Researcher: The target is a DUF3006 domain-containing protein from Oscillospiraceae: MTVEEYWSVDRLEGETAVCQDDGGALHLLPLDQLDFVVQESDVLRRTESGWALDPEEKKRRQQRAEALLRRLEGRR

The starting design is an 89-residue minibinder: SKKEELLKMLKEIREAVEKFPPSRSRLVLEYISHLESKVREPGYLEEVKKMSEEEREEIVEDARELLEIMIPNEKIIEMFLAFYYVLFN

The predicted pose of the binder on its target:
């Protein structure tokens, strides 16, 4: 069974992305190791060659957060 | 008063959350504003007393998941948990 590994980009500091894994641990990712541009809140998926942007997982997480907020706002 | 304590806790949470970029903080700030509005609403604290344990747990679990998605920060999550402890007790 394969479990996907994701890092979320918390912020950019100089030429380094400060990322957080799903367990809350922080990781530093040098931007010069990537052949794509990252922004704050991007979700990165582990690949065999490194990391790739995962815009569908980012969208899924954002949609879940919005649904949770609507549910919280609809409660007493 | 309990209302004043709750609003002070929400103010402290808001100040901590505001340090994050809008892409991380926006939905959490919206929820904080919702809570501030509810705490100020006449009779709300009495309504909270009527909530079942299951309803209270669902609220805390939903809020925790929202934070884990948007701002997975142990200190901020702990501040929200402390707020809920005071709200429900």
């Amino acid at each position: 069974m394969t479990v996907e590994e994701y890092w979320s980009v918390d912020r950019l500091e100089g030429e380094t992305a400060v990322c957080q894994d799903d367990g809350g641990a922080l990781h530093l990712l040098p931007l010069d190791q990537l052949d794509f541009v990252v922004q704050e809140s991007d979700v990165l998926r582990r690949t065999e060659s490194g990391w790739a942007l995962d815009p569908e997982e980012k969208k899924r997480r954002q949609q879940r957060a919005e649904a949770l907020l609507r549910r919280l706002e609809g409660r007493r | 008063s309990k209302k004043e304590e709750l609003l002070k806790m929400l103010k402290e949470i808001r100040e901590a959350v505001e340090k994050f970029p809008p892409s991380r903080s926006r939905l959490v700030l919206e929820y904080i504003s919702h809570l501030e509005s509810k705490v100020r609403e006449p009779g709300y604290l009495e309504e909270v007393k009527k909530m079942s344990e299951e309803e209270r747990e669902e609220i805390v679990e939903d809020a925790r998941e929202l934070l884990e998605i948007m701002i997975p920060n142990e200190k901020i999550i702990e501040m929200f948990l402390a707020f809920y402890y005071v709200l429900f007790n």

Where do they meet?

Modeller: The binder's helices 2 and 4 lie along a target helix running from Arg61 to Arg75, where Ala65, Leu68, Leu69 and Leu72 form a nonpolar strip among charged residues. The binder also reaches the target's Asp10 and Gln20 on nearby strands, and Glu40 and Arg76 in loops. All structures and binding outcomes here are computed, not measured.

Researcher: The first candidate is E30G+S52H. The binder's Glu30 rests on target Leu69, near the like-charged Glu73, while Ser52 grazes target Arg76.

Modeller: The pair is predicted to be tolerated, with no real change. Gly30 only brushes Glu73, and His52 finds no lasting partner. Relief from repulsion may offset lost packing. The starting sequence remains the working design.

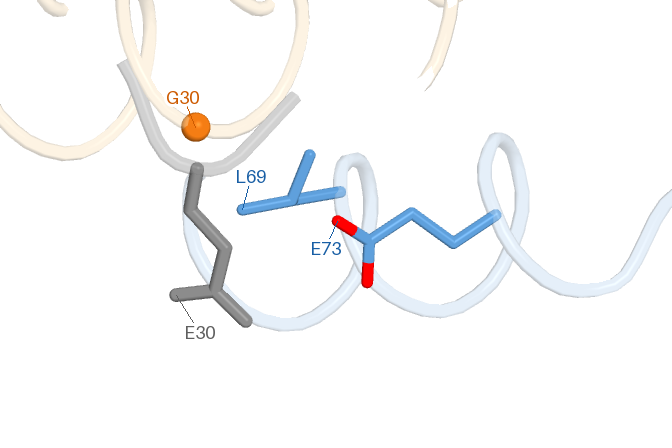
E30G beside target Leu69 and Glu73, with the old side chain gray, the new one orange and target residues blue. The close-ups each come from a single predicted structure, whose polar contacts are dashed; the discussion ignores those that don't recur across predictions.

Researcher: What about E65G? Glu65 forms a salt bridge with target Arg64 and touches Leu68.

Modeller: Predicted binding is about the same, and the swap is not kept. Glycine loses the bridge and hardly reaches Leu68, so those contacts seem to contribute little.

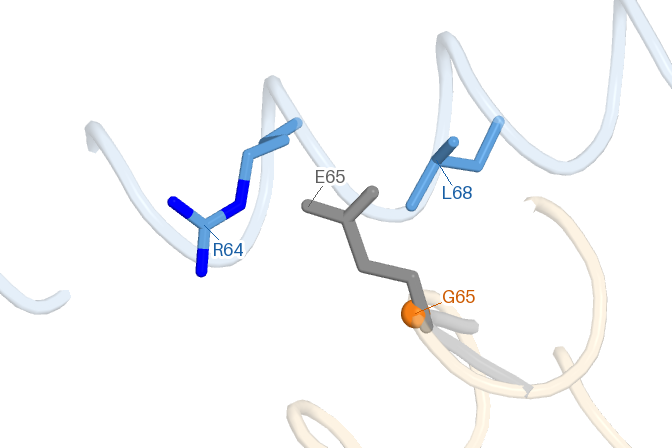
E65G with target Arg64 and Leu68.

Researcher: Y31F removes the hydroxyl from a ring lying against target Leu69 and Leu72.

Modeller: The calculation has no preference, so Tyr31 stays. Phenylalanine covers the same leucines, suggesting that the hydroxyl is dispensable.

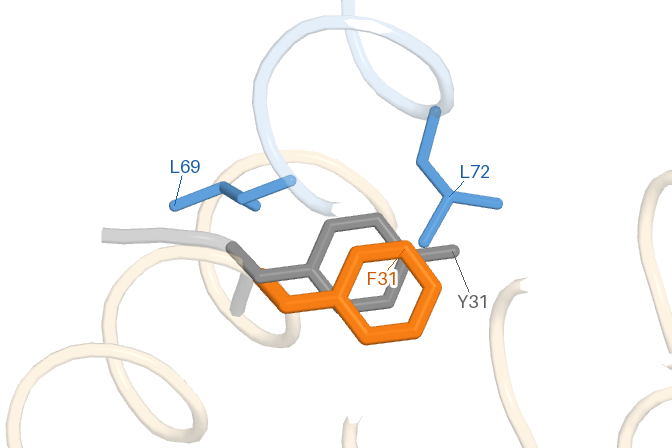
Y31F with target Leu69 and Leu72.

Researcher: In I59D+M70Y, the old isoleucine leans on target Arg75 and the methionine on Ala65.

Modeller: This candidate is favored by the calculation and becomes the working design. Asp59 forms salt bridges with target Arg75 and Arg76, while the binder's Glu58 and Glu55 lose theirs. Tyr70 keeps the Ala65 contact and hydrogen-bonds to target Gln62 and, through a backbone contact, Gln20. The binder's Ser23 also gains a hydrogen bond to target Glu40. The added polar contacts may explain the gain, but neither swap can be credited alone.

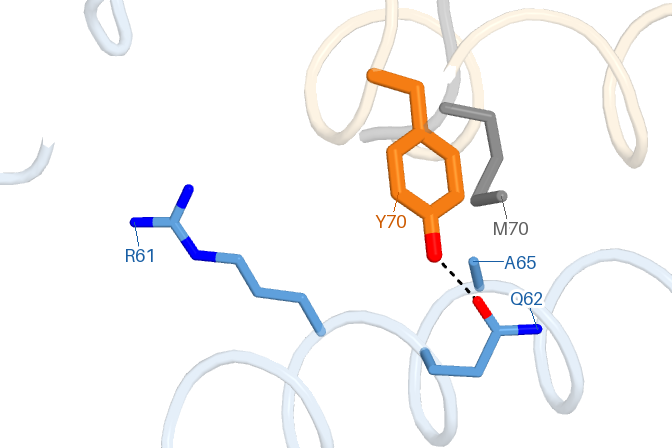
M70Y with target Arg61, Gln62 and Ala65.

Researcher: And I69Q? Ile69 sits against target Arg64 and Ala65.

Modeller: It is predicted to impair binding severely. Gln69 turns to target Arg61 and hydrogen-bonds to its backbone, and the bond between binder Ser23 and target Glu40 disappears. A new polar contact apparently cannot replace the nonpolar fit over Ala65.

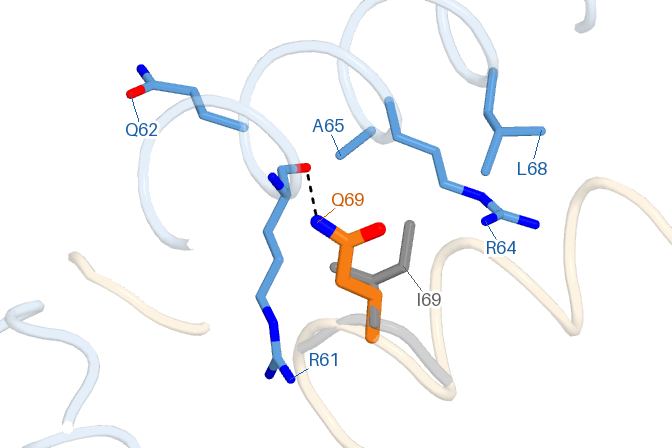
I69Q with target Arg61, Gln62, Arg64, Ala65 and Leu68.

Researcher: Take E58Y+Y70W. Glu58 has a backbone hydrogen bond with target Arg75, and Tyr70 bonds to Gln20 and Gln62 while touching Ala65.

Modeller: The calculation disfavors it. Tyr58 preserves the backbone bond. Trp70 touches Gln62 and Ala65 but makes neither of tyrosine's hydrogen bonds, and binder Asp59 loses its bridge to Arg76. Those losses are a plausible cause, though the swaps are not separated.

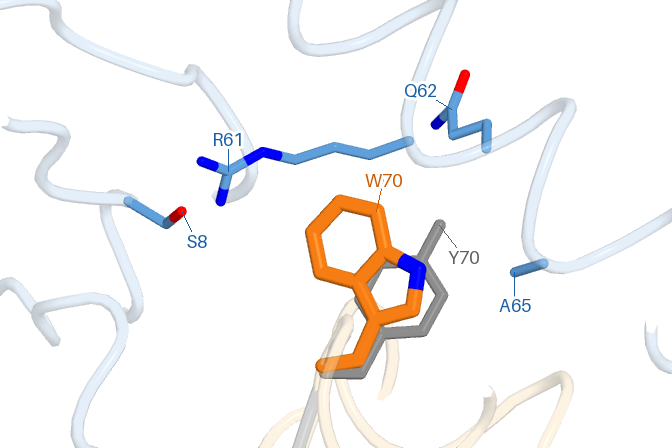
Y70W with target Ser8, Arg61, Gln62 and Ala65.

Researcher: E58W+L66R changes that same Glu58, along with Leu66, which contacts target Ala65.

Modeller: Together they are predicted to be very damaging. No reliable bound arrangement emerges, so there are no contacts to interpret. Putting a charge against the nonpolar strip could be responsible, but Trp58 may contribute.

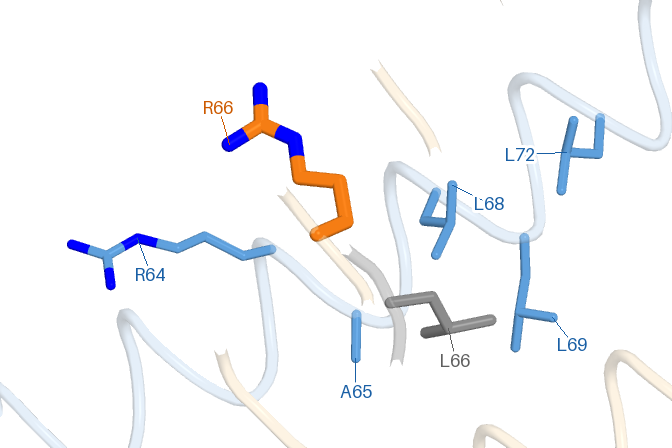
L66R with target Arg64, Ala65, Leu68, Leu69 and Leu72.

Researcher: How does D59L+I69W fare? Asp59 pairs with target Arg75 and Arg76, and Ile69 covers Arg64 and Ala65.

Modeller: It is strongly disfavored by the calculation. Leu59 touches Arg75 without any salt bridge, although binder Glu55 picks up Arg76. Trp69 lies against Arg61 and Arg64, leaving Ala65, and binder Ser23 again lets go of Glu40. The resemblance to I69Q casts suspicion on position 69.

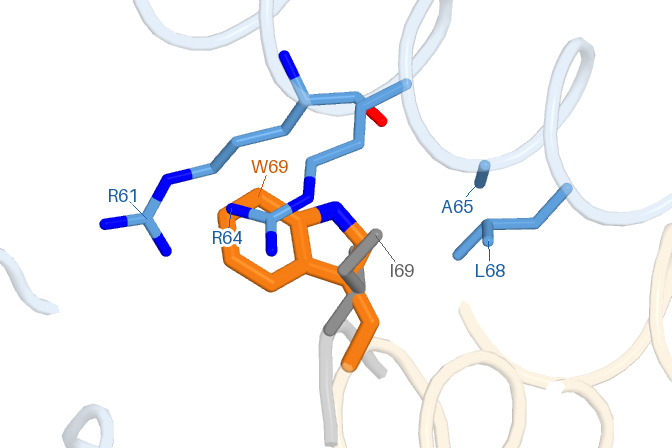
I69W with target Arg61, Arg64, Ala65 and Leu68.

Researcher: R24K alters a residue that forms a salt bridge with target Asp10 and rests against Gln20.

Modeller: The swap is predicted to improve binding and joins the working design. Lys24 retains the Asp10 bridge and adds a hydrogen bond to target Ser8. Its compact charged tip probably suits these strand residues better than arginine's broad, flat one.

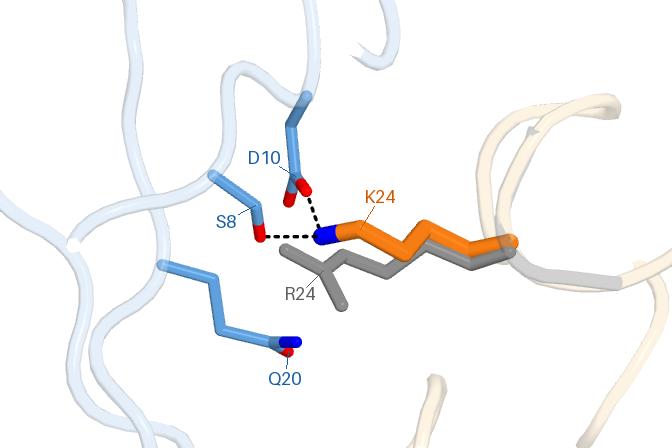
R24K with target Ser8, Asp10 and Gln20.

Researcher: Consider L66F+I69R. Leu66 now contacts target Ala65 and Leu68, and Ile69 contacts Arg64 and Ala65.

Modeller: Predicted binding is badly impaired, and the binder has no dependable placement. Phenylalanine may crowd the helix, and arginine would bring positive charge near target Arg61 and Arg64. Either could be the cause.

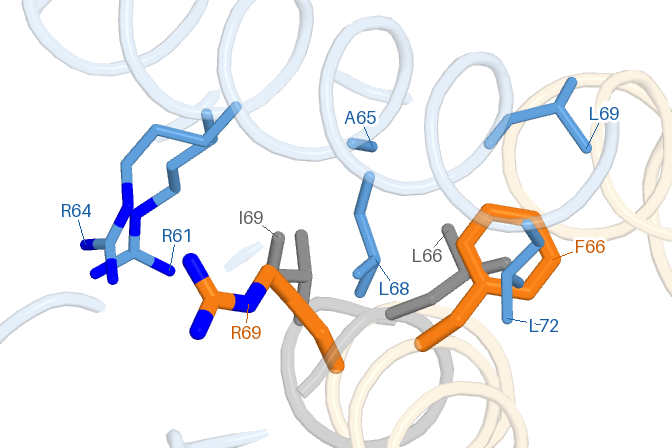
L66F+I69R with target Arg61, Arg64, Ala65, Leu68, Leu69 and Leu72.

Researcher: What happens with S23E? Ser23 hydrogen-bonds to target Glu40 and touches Ser41.

Modeller: This is predicted to be highly damaging. Glu23 still touches Ser41, but faces Glu40 with a like charge and no hydrogen bond. Binder Tyr70 also loses its bond to Gln20, so repulsion probably unsettles this whole end of the interface.

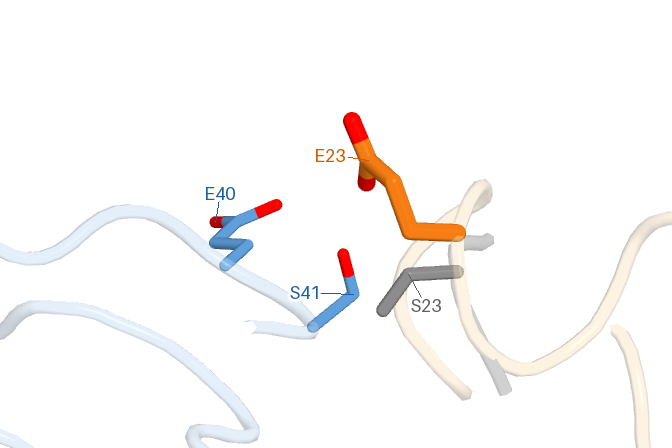
S23E with target Glu40 and Ser41.

Researcher: In D59L+E65Q, the aspartate touches target Leu72 and bridges to Arg75 and Arg76. The glutamate bridges to Arg64 and touches Leu68.

Modeller: The combination is predicted to be tolerated, without a gain, so it is not carried forward. Leu59 rests on Arg75 and Gln65 on Leu68. Their salt bridges are gone, but binder Glu58 pairs with Arg75 and Leu66 reaches Leu72, perhaps compensating. Asp59 thus looks replaceable, which further implicates Trp69 in D59L+I69W.

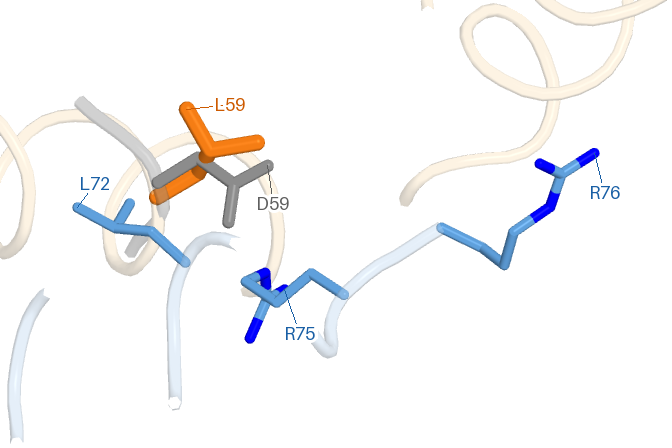
D59L with target Leu72, Arg75 and Arg76.

Researcher: D59F+A63W replaces the same aspartate and also Ala63, which only skims target Leu72.

Modeller: The calculation strongly disfavors the pair and finds no convincing complex. Two large rings may not fit near Leu72, though their separate effects are unknown.

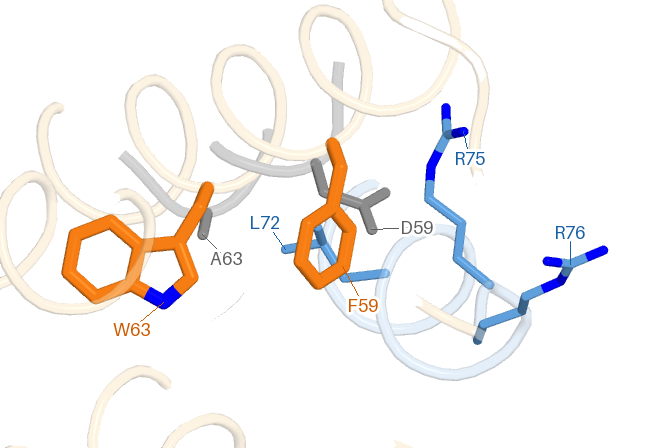
D59F+A63W with target Leu72, Arg75 and Arg76.

Researcher: E65R reverses the charge of the residue that pairs with target Arg64 and touches Leu68.

Modeller: It is predicted to be neutral, and Glu65 stays. Arg65 still touches Leu68, loses the bridge and sits near the like-charged target Arg71. With glycine and glutamine also accepted, charge here seems unimportant.

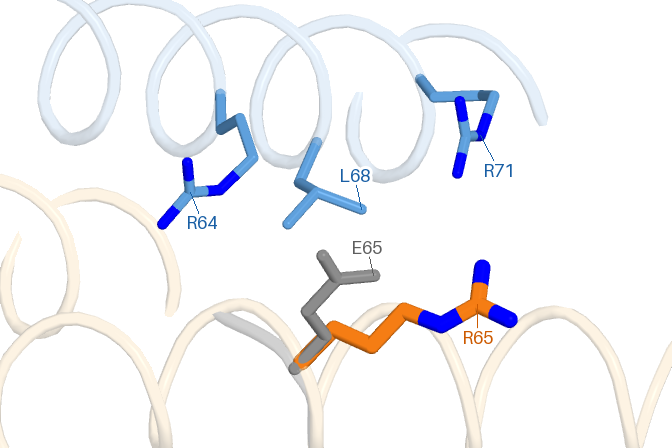
E65R with target Arg64, Leu68 and Arg71.

Researcher: What of D62M+L66S? Asp62 bridges to target Arg71 and Arg75 and touches Leu68 and Leu72. Leu66 lies on Ala65 and Leu68.

Modeller: The predicted damage is large, with no trustworthy binding geometry. Methionine cannot form salt bridges and serine offers little nonpolar surface, so either swap could remove an anchor.

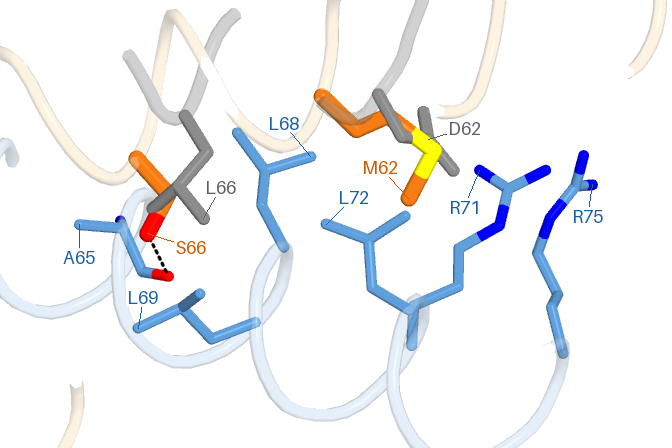
D62M+L66S with target Ala65, Leu68, Leu69, Arg71, Leu72 and Arg75.

Researcher: And L66W alone, at that contact with target Ala65 and Leu68?

Modeller: By itself it is predicted to impair binding greatly, leaving no credible docked structure. Tryptophan is hydrophobic too, so size and shape probably matter here. That fits the losses in candidates carrying arginine, phenylalanine or serine at this position.

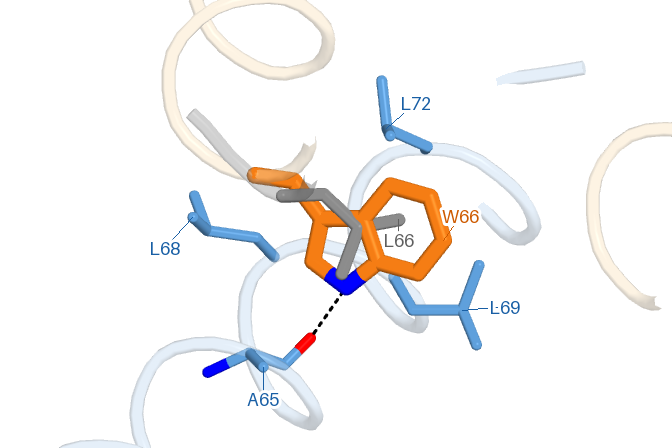
L66W with target Ala65, Leu68, Leu69 and Leu72.

Researcher: In Y31I+Y70H, Tyr31 covers target Leu69 and Leu72, while Tyr70 bonds to Gln20 and Gln62 and touches Ala65.

Modeller: This candidate is heavily disfavored by the calculation. Ile31 still meets both leucines, but His70 keeps only Ala65. Binder Leu27 also loses target Leu69, and Leu66 shifts from Ala65 to Leu69. As with Trp70, the missing hydrogen bonds may matter, though losing the ring at 31 could too.

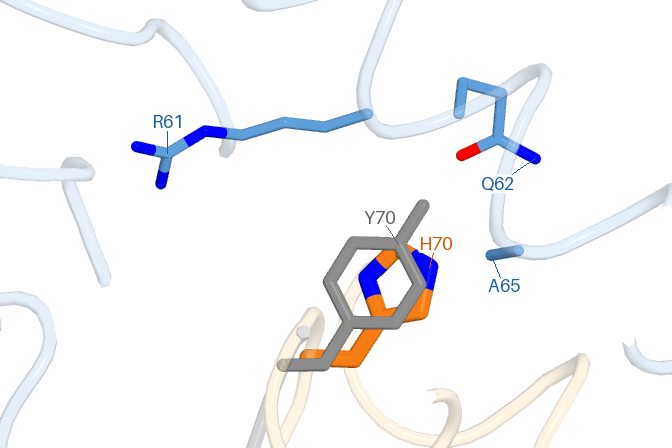
Y70H with target Arg61, Gln62 and Ala65.

Researcher: Which design comes out best overall?

Modeller: The one carrying R24K+I59D+M70Y, which is strongly favored over the start and has a confidently predicted interface: SKKEELLKMLKEIREAVEKFPPSKSRLVLEYISHLESKVREPGYLEEVKKMSEEEREEDVEDARELLEIYIPNEKIIEMFLAFYYVLFN

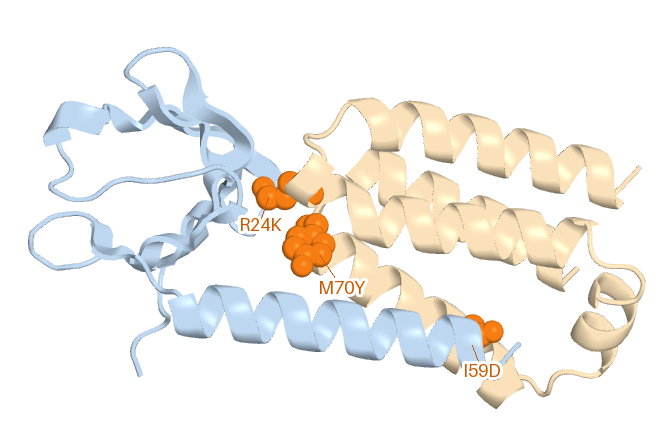
The final complex, with the target pale blue, the binder pale orange and side chains that differ from the start as orange spheres.

Researcher: So what does this target want from a binder?

Modeller: The predictions favor medium-sized aliphatic side chains, Leu66 and Ile69, around the target's Ala65. Binder Leu27 and a ring at 31, tyrosine or phenylalanine, cover more of the nonpolar strip.

Around that core, they favor Lys24 for target Asp10 and Ser8, and the small, neutral Ser23 for target Glu40. Tyr70, bonding to target Gln20 and Gln62, and Asp62, pairing with Arg71 and Arg75, look worth keeping, although neither is changed in isolation. Asp59 suits the target's arginines, but leucine can be accommodated there. Position 65 is permissive, and 30 and 52 appear to be.

The calculations argue against an acid at 23, bulky or polar replacements at 66 and 69, and large rings at 59 and 63 together.